# Side-chain edits in a minibinder against a Flavobacteriaceae cytochrome c

A valine lying between the cysteines of the heme-attachment motif marks this site on the target, a cytochrome c from Flavobacteriaceae. The binder is a 73-residue minibinder with two helices. All structures and changes in binding described here are computed predictions, not measurements.

Target sequence: MCQVLIFISLSQIQMKKIFQIVTIICLTLSFLSCKNSEKSDTNLKDEVANPTEKKDLKEEVPQPDPATAKSIAAGESVYTQNCAVCHQKNGGGVPNLNPPLKGADYALGDKKPLINLLLKGSSEVPIKVNGQTYSNVMPSFSSLDDAQIANVLTYIRNSFSNNASAVEVSTVKEIRSTSD

Starting binder: PREFFKKMKKKIKEEILRIISAIAFYIMMKVKRIEKRKKNKGGGSHSAEEFIIKILKKILKYLAEIVEALLEA

Backbone model:
Amino acid sequence: MCQVLIFISLSQIQMKKIFQIVTIICLTLSFLSCKNSEKSDTNLKDEVANPTEKKDLKEEVPQPDPATAKSIAAGESVYTQNCAVCHQKNGGGVPNLNPPLKGADYALGDKKPLINLLLKGSSEVPIKVNGQTYSNVMPSFSSLDDAQIANVLTYIRNSFSNNASAVEVSTVKEIRSTSD
Amino acid sequence: PREFFKKMKKKIKEEILRIISAIAFYIMMKVKRIEKRKKNKGGGSHSAEEFIIKILKKILKYLAEIVEALLEA
């Protein structure tokens, strides 16, 4: 009886792992078949977003100065390539796994702890996220140069309905030189 | 039976999100390790490392799209 129970338990563990792997593969293949007919990448990006929303002068939203606007645009590219996979395009993160950036005190507060978080990752720079725990550790982004870090943090602090001061390249350079 | 399937569907979605997010984290860590090594060396197997990074970043893009779709569903 004990040998049969051990055999059943080992089978169940292997089946669970196989099901998880198969589920991931099936989902990716289904999404590739259904979504990757080349319709979503080319049609929505340039023609709809640019002319309609930017011509809308109904609201007098304070415009950032030209230098800040340039930094936000450069930071969006850095965010898309390095951050969006975990924090999502909308800055909302993933529940219980990756913390949100929208309205997050750690992202909108003091620049020095935030810059150190990117340089060292969250295993060395623990943060509290609105009283919530998130199980994933953020990796170090020390491979990004000072301009990339300044620009992505400026983007984060001024996107997702956030409104906070820009991060200067000189501030990143100073903090990196003292953290090394 | 309908409530059971709804509950099971939600649990499966949450498990898929956990697995995909773990894979994305692992791939991002690998990309950042390679990029840091390239920055420190200044040369070496430059084209092979660039090819590997390019593939890994493409996989990250697809994983991000899947996570976005699952969160909206």

At the start, Leu60 and Ala64 of binder helix 2 rest on that valine, Val85, while Leu71 meets target Gln88 and Val94. On helix 1, Arg18 lies against target Leu97, Phe25 and Met29 against target Pro139, and Met28 against target Asn82. Binder Lys32 hydrogen-bonds to Asn82 and touches target Phe141. Each candidate carries edits to the working design, the best binder so far, and is compared with it.

## Lys36 to Asn

With Lys36 to Asn in helix 1, the binder is predicted to bind about as before. Lysine only grazes target Ser142 and Ser143, whereas the shorter amide hydrogen-bonds to both and to Ser140. The pose shifts, moving binder Phe25 from target Pro139 to Asn136. The new bonds bring no clear net gain, and the edit is dropped.

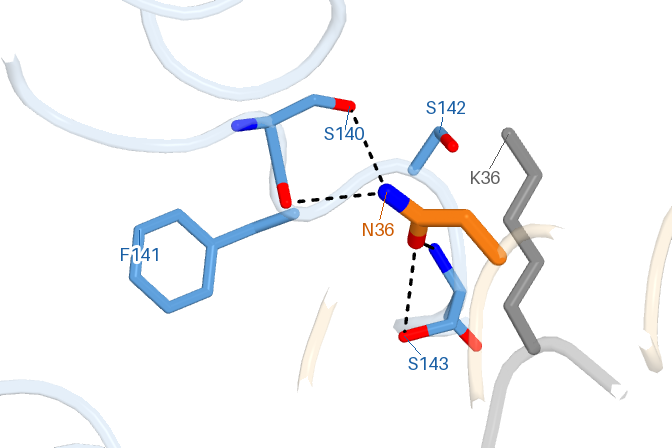
Lys36 to Asn beside target Ser140 to Ser143, with the old side chain gray, the new one orange and target residues blue. Each close-up shows one of several predicted models, with close polar atoms joined by dashes; a bond that most other predictions lack is treated as absent in the text.

## Val67 to Ala

Val67 to Ala, placed in helix 2, shifts predicted binding unfavorably. Valine lightly touches target Gln88 and Val94, and the candidate cannot be placed reliably. Even this marginal nonpolar bulk may help seat the helix, and valine stays.

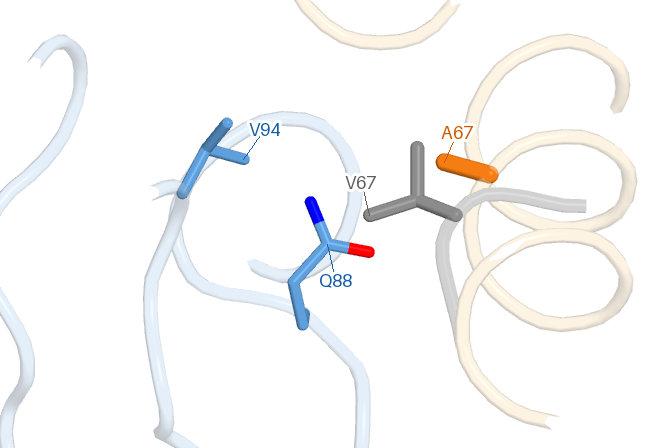
Val67 to Ala near target Gln88 and Val94.

## Leu17 to Arg

Following Leu17 to Arg in helix 1, predicted binding is reduced. Leucine brushes target Leu97, while arginine yields no dependable pose. A charge may be poorly suited beside this nonpolar residue, and the edit is discarded.

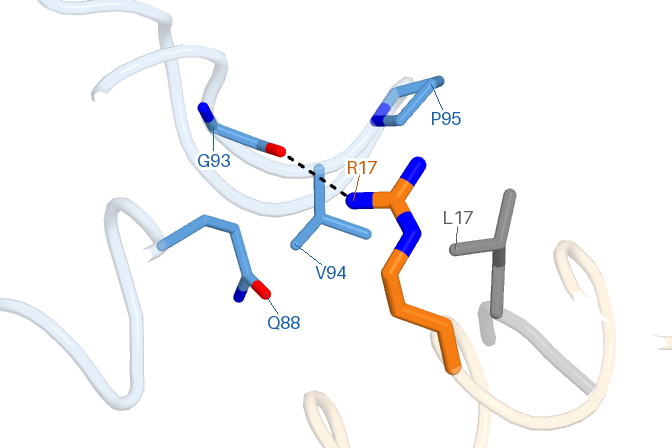
Leu17 to Arg with target Gln88, Gly93, Val94 and Pro95.

## Ser21 to Gln

With Ser21 to Gln in helix 1, the binder is expected to bind more readily. Serine scarcely reaches target Val94, Leu97, Asn98 and Asn136. In a shifted pose, glutamine lies against Leu97 and hydrogen-bonds to Asn98 and the target backbone at Val85. Its extra length apparently delivers an amide to partners that serine cannot engage. This becomes the working design.

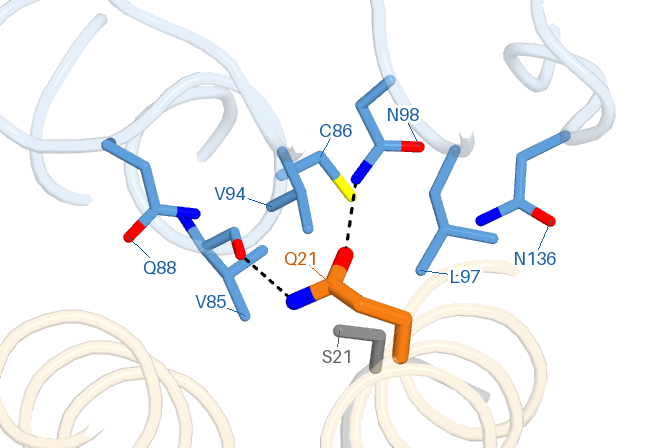
Ser21 to Gln among target Val85, Leu97, Asn98 and their neighbors.

## Leu17 to Val and Val67 to Leu

Leu17 to Val and Val67 to Leu together move predicted binding in an unfavorable direction. Val17 settles onto target Leu97, and position 67 exchanges target Gln88 for Val85. As the binder shifts, its Ala64 gains target Ala84, but its Leu60 leaves Val85 and its Lys32 loses target Asn82 and Phe141. These losses plausibly outweigh the gains, and neither edit is kept.

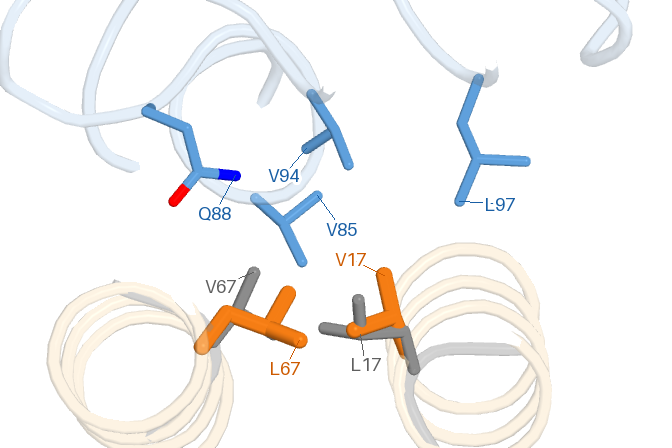
Val67 to Leu and Leu17 to Val near target Val85, Gln88, Val94 and Leu97, with the old binder laid onto the new pose.

## Lys32 to Trp and Glu35 to Tyr

After Lys32 to Trp and Glu35 to Tyr in helix 1, computed binding weakens. Position 32 gives up target Asn82 and Phe141 for a hydrogen bond to Ser142, and Tyr35 leans on target Ser143, which glutamate only skimmed. Binder Met28 moves from Asn82 to target Pro139. The large rings may draw the helix away from Asn82, and both are set aside.

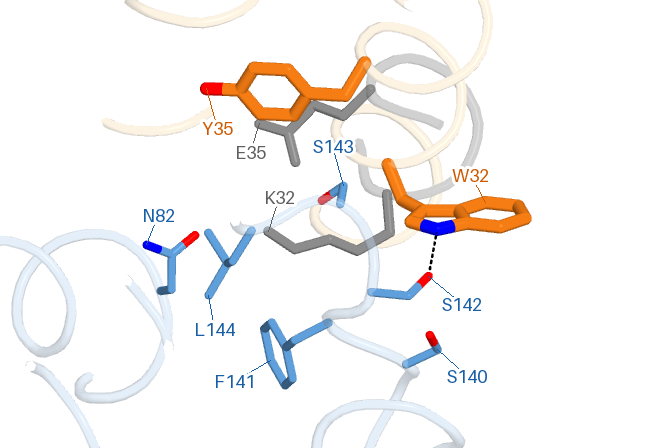
Lys32 to Trp and Glu35 to Tyr beside target Asn82 and Ser140 to Leu144.

## Arg18 to Glu, Lys39 to Glu, Leu60 to Arg and Ala64 to Leu

Carrying Arg18 to Glu, Lys39 to Glu, Leu60 to Arg and Ala64 to Leu, the binder is predicted to bind far less readily. No trustworthy pose emerges. Glu39 could in principle relieve repulsion from target Arg176, but Arg60 and Leu64 put charge and bulk where the binder meets target Val85. That is a plausible cause, though no edit is isolated. All are dropped.

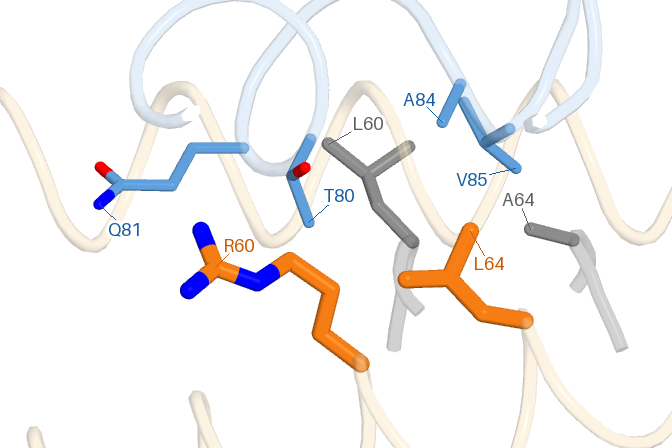
Ala64 to Leu and Leu60 to Arg with target Thr80, Gln81, Ala84 and Val85.

## Arg18 to Ile and Val67 to Leu

Arg18 to Ile and Val67 to Leu, introduced into the working design, shift modelled binding unfavorably. Isoleucine retains little of arginine's contact with target Leu97, perhaps for lack of reach, and Leu67 again trades target Gln88 for Val85. Neither edit advances.

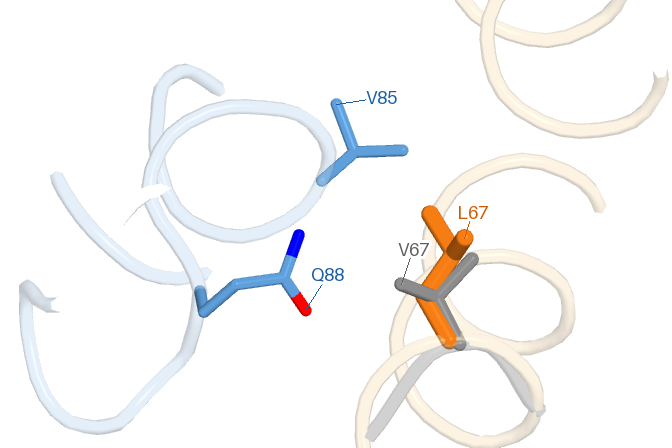
Val67 to Leu near target Val85 and Gln88, with the old binder laid onto the new pose.

## Lys36 to Asn alongside Gln21

Following Lys36 to Asn, now with binder Gln21 present, predicted binding is reduced. The light touch on target Ser142 and Ser143 disappears, and this time asparagine finds no lasting partner. The shifted pose brings binder Leu63 and Ile66 onto target Ile21. An edit's hydrogen bonds evidently depend on the rest of the binder, and Lys36 stays.

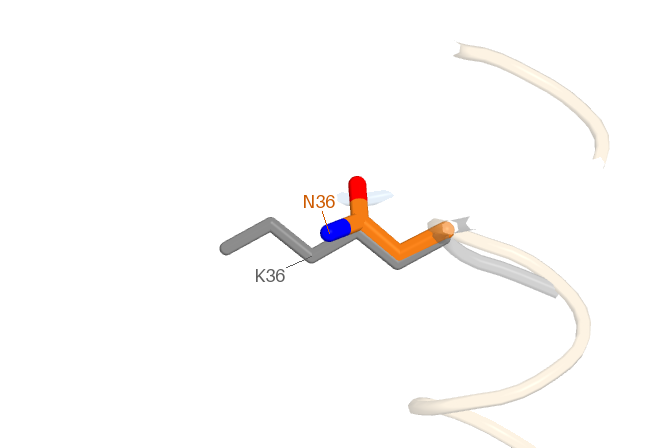
Lys36 to Asn with the old binder laid onto the new pose and no target residue close enough to draw.

## Phe25 to Ile, Met29 to Ile, Glu35 to Ser and Leu63 to Asp

With Phe25 to Ile, Met29 to Ile, Glu35 to Ser and Leu63 to Asp, the binder is expected to bind much less readily. Beforehand, Phe25 covers target Val137 and shares target Pro139 with Met29, while Glu35 and Leu63 graze target Ser143 and Val85, respectively. The candidate has no reliable pose. A carboxylate on helix 2 near Val85 may be costly, but the effects cannot be separated. None is retained.

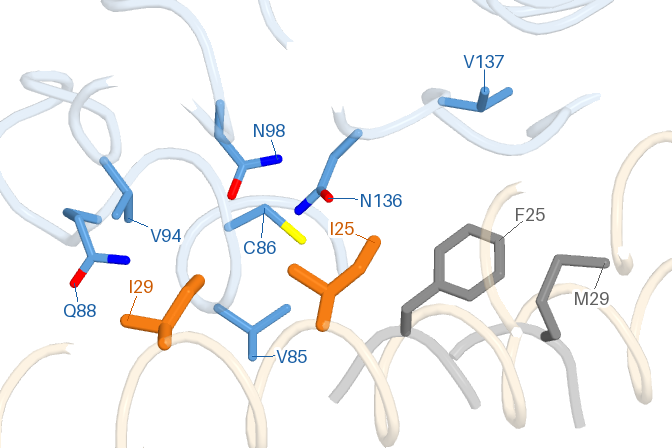
Phe25 to Ile and Met29 to Ile with target residues including Val85, Asn98, Asn136 and Val137.

## Leu17 to Lys and Glu68 to Asp

Leu17 to Lys and Glu68 to Asp shift predicted binding sharply for the worse, leaving the pose uncertain. Lysine puts a charge near nonpolar target Val94 and Leu97, echoing the arginine tried there. On helix 2, aspartate shortens a side chain that only just reaches target Gln88 and Lys89. Either could contribute, and both are discarded.

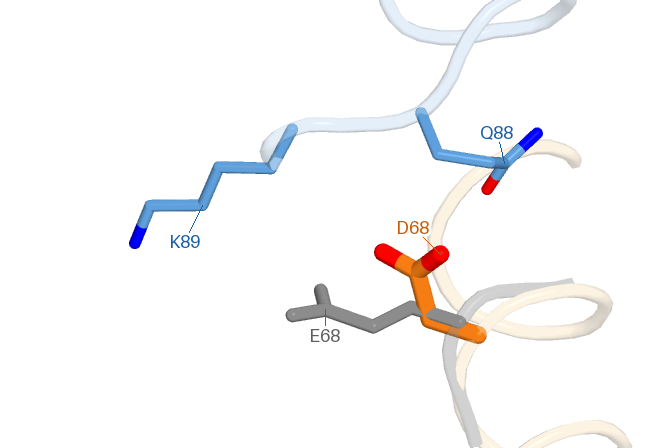
Glu68 to Asp near target Gln88 and Lys89, with the candidate laid onto the earlier design's pose.

## Tyr26 to Lys

After Tyr26 to Lys in helix 1, predicted binding is enhanced. The pose shifts, but neither side chain holds a contact with the target, so the contacts do not explain the gain. Lys26 joins the working design.

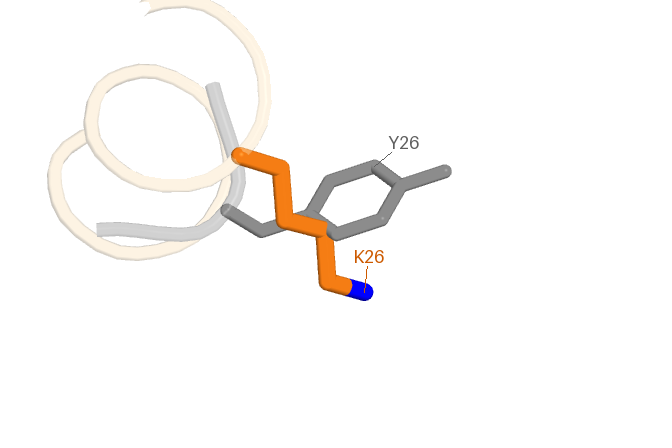
Tyr26 to Lys, with no target residue close enough to draw.

## Lys57 to Arg

With Lys57 to Arg in helix 2, the binder is modelled to bind much as before. Lysine skims target Gln81, whereas arginine hydrogen-bonds to its backbone and to target Asn82. Binder Lys39 meanwhile loses its bond to the backbone of target Ser142, which may cancel the benefit. The working design is unchanged.

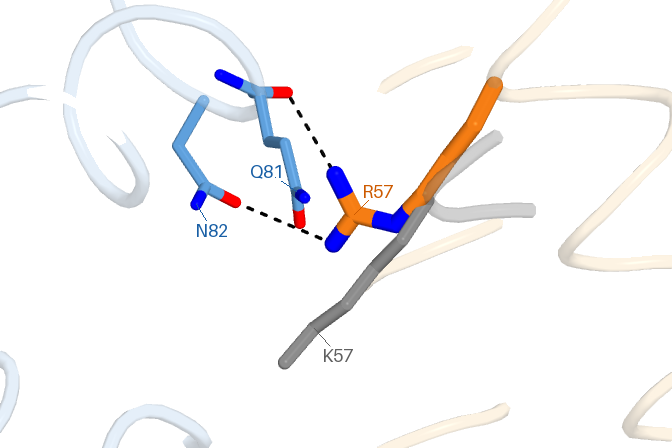
Lys57 to Arg beside target Gln81 and Asn82.

## Leu63 to His

Leu63 to His, placed in helix 2, causes a large unfavorable shift in predicted binding. Both side chains only brush target Val85. As the pose moves, binder Phe25 loses target Val137 and binder Leu71 gains target Pro95. These modest changes hardly explain the size of the loss, although the earlier Asp63 candidate also fits a need for a nonpolar residue here. Leucine stays.

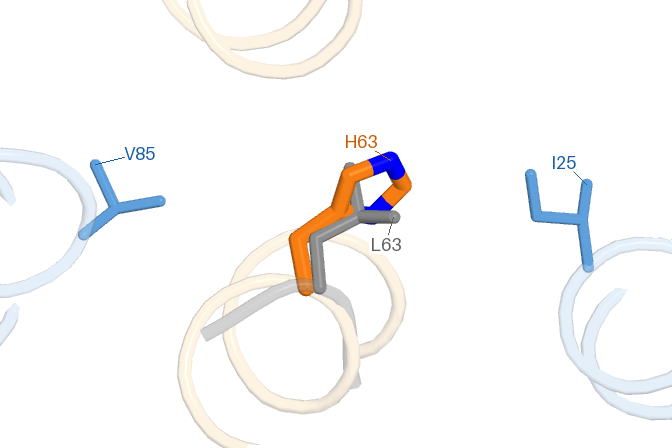
Leu63 to His near target Ile25 and Val85, with the old binder laid onto the new pose.

## Phe25 to Ile and Met29 to Glu

Following Phe25 to Ile and Met29 to Glu in helix 1, computed binding improves. Ile25 keeps target Pro139 but releases Val137, and Glu29 has no persistent partner. In the new pose, binder Glu14 and Arg18 hydrogen-bond to target Asn96 and Ser135, respectively. Binder Gln21 exchanges target Val94 and Leu97 for Cys86, and binder Lys32 loses its bond to target Asn82. The gain may come from reseating the helix, and both edits are carried forward.

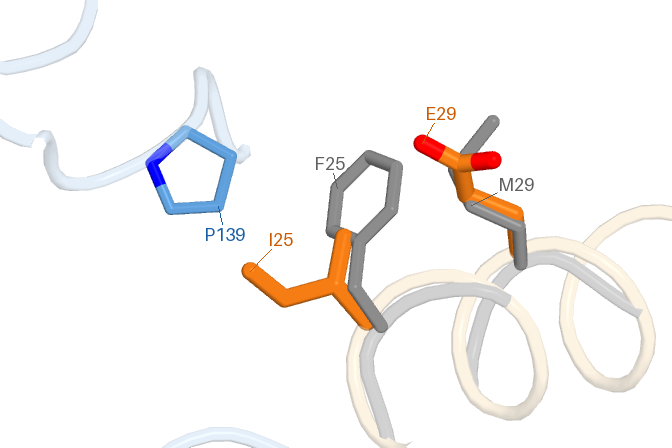
Phe25 to Ile and Met29 to Glu near target Pro139, with the old binder laid onto the new pose.

## Gln21 to Ser, Ile25 to Thr, Lys41 to Asn and Glu65 to Lys

Given Gln21 to Ser, Ile25 to Thr, Lys41 to Asn and Glu65 to Lys, the binder is predicted to bind less readily. Ser21 forfeits the hydrogen bonds to target Val85, Asn98 and Asn136, and Thr25 leaves target Pro139. Positions 41 in the loop and 65 in helix 2 remain unengaged. Binder Lys32 regains target Asn82, but binder Glu14 and Arg18 lose their new bonds. The result fits the earlier value of Gln21, and the set is dropped.

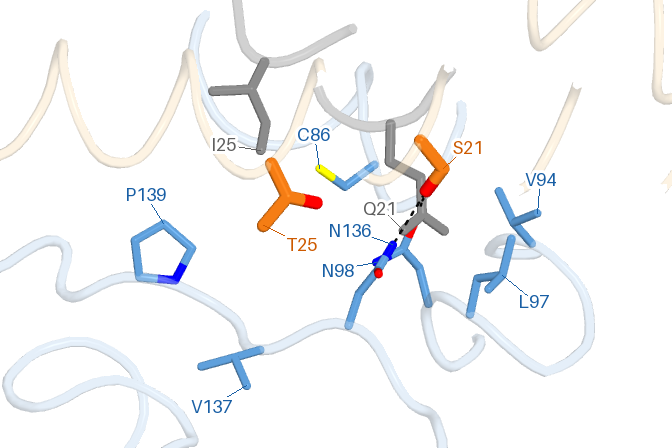
Gln21 to Ser and Ile25 to Thr among target residues including Leu97, Asn98, Asn136 and Pro139.

## Arg18 to Glu, Lys32 to Gln, Glu50 to Lys and Lys57 to Arg

Arg18 to Glu, Lys32 to Gln, Glu50 to Lys and Lys57 to Arg together shift predicted binding favorably. Replacing a loosely engaged lysine, Gln32 hydrogen-bonds to target Asn82 and Ser143 and rests on Phe141. Arg57 again bonds to Asn82 and the backbone of target Gln81. Glu18 keeps target Leu97 but loses Ser135, and position 50 on helix 2 stays unengaged.

Binder Gln21 returns to target Val94 and Leu97 while releasing Cys86 and Asn136. The polar network around Asn82 may drive the gain, although Arg57 alone made little difference earlier. All four edits are kept.

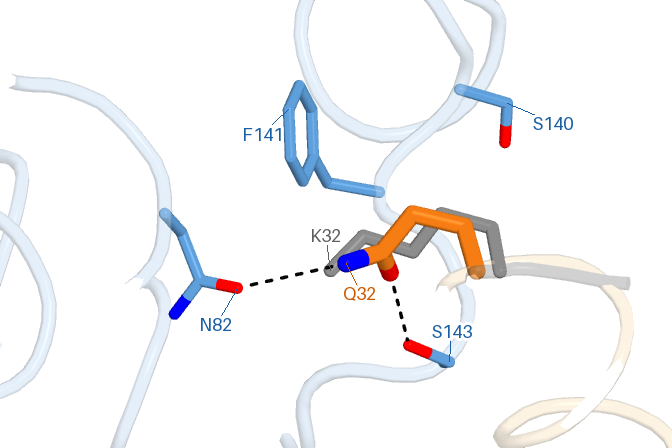
Lys32 to Gln near target Asn82, Ser140, Phe141 and Ser143, with the old binder laid onto the new pose.

## Lys41 to Asp

After Lys41 to Asp, predicted binding is essentially unaltered. The pose shifts, but neither residue at this loop position holds onto the target, which probably explains why charge reversal is tolerated. Lysine stays.

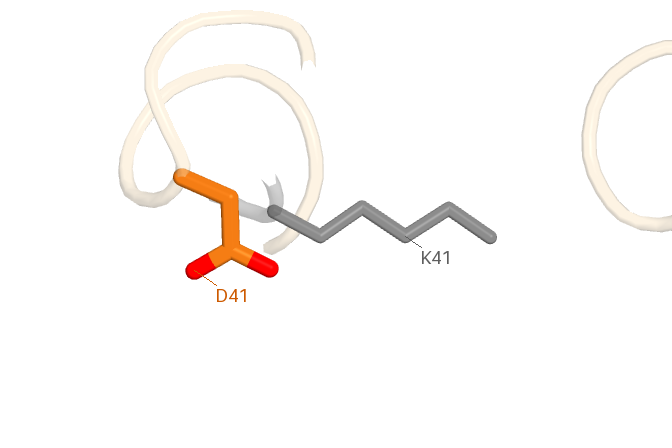
Lys41 to Asp, with no target residue close enough to draw.

## The final design and what the target favors

The best design combines Arg18 to Glu, Ser21 to Gln, Phe25 to Ile, Tyr26 to Lys, Met29 to Glu, Lys32 to Gln, Glu50 to Lys and Lys57 to Arg. Its interface is confidently modelled, and its predicted binding is far better than at the start.

Final binder: PREFFKKMKKKIKEEILEIIQAIAIKIMEKVQRIEKRKKNKGGGSHSAEKFIIKILRKILKYLAEIVEALLEA

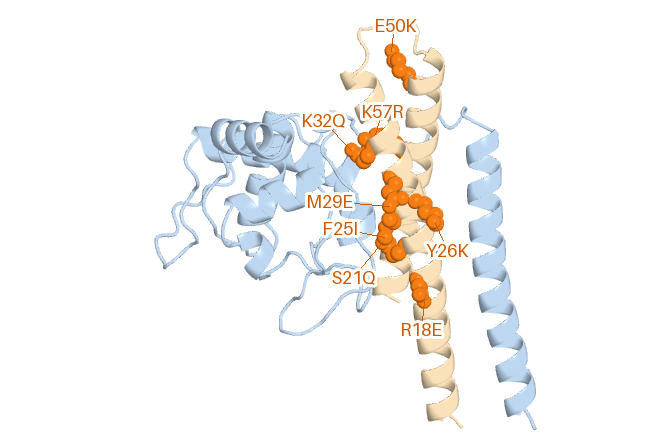
The final complex, with the target pale blue, the binder pale orange and side chains that differ from the start as orange spheres.

The predictions favor polar side chains with enough reach to hydrogen-bond into the site. The best-supported is binder Gln21, which links target Asn98 and the Val85 backbone while lying against Val94 and Leu97. Binder Gln32 and Arg57 converge on target Asn82, though their benefit appears only within a group of edits. Binder Lys26 helps without an evident contact.

Around these, the predictions favor retaining nonpolar contacts: binder Leu60 and Ala64 on target Val85, Leu71 on target Gln88 and Val94, and Met28 on target Asn82 and Phe141. Binder position 25 need not be aromatic, as Ile25 ends up on target Asn136, with Glu29 on target Pro139.

On the binder, they disfavor positive charge at 17, polar residues at 63, and shrinking or enlarging Val67. Combined edits also caution against large rings at 32 and 35, and against charge or bulk at 60 and 64. New hydrogen bonds alone do not ensure better predicted binding, so each needs weighing against what the rest of the interface loses.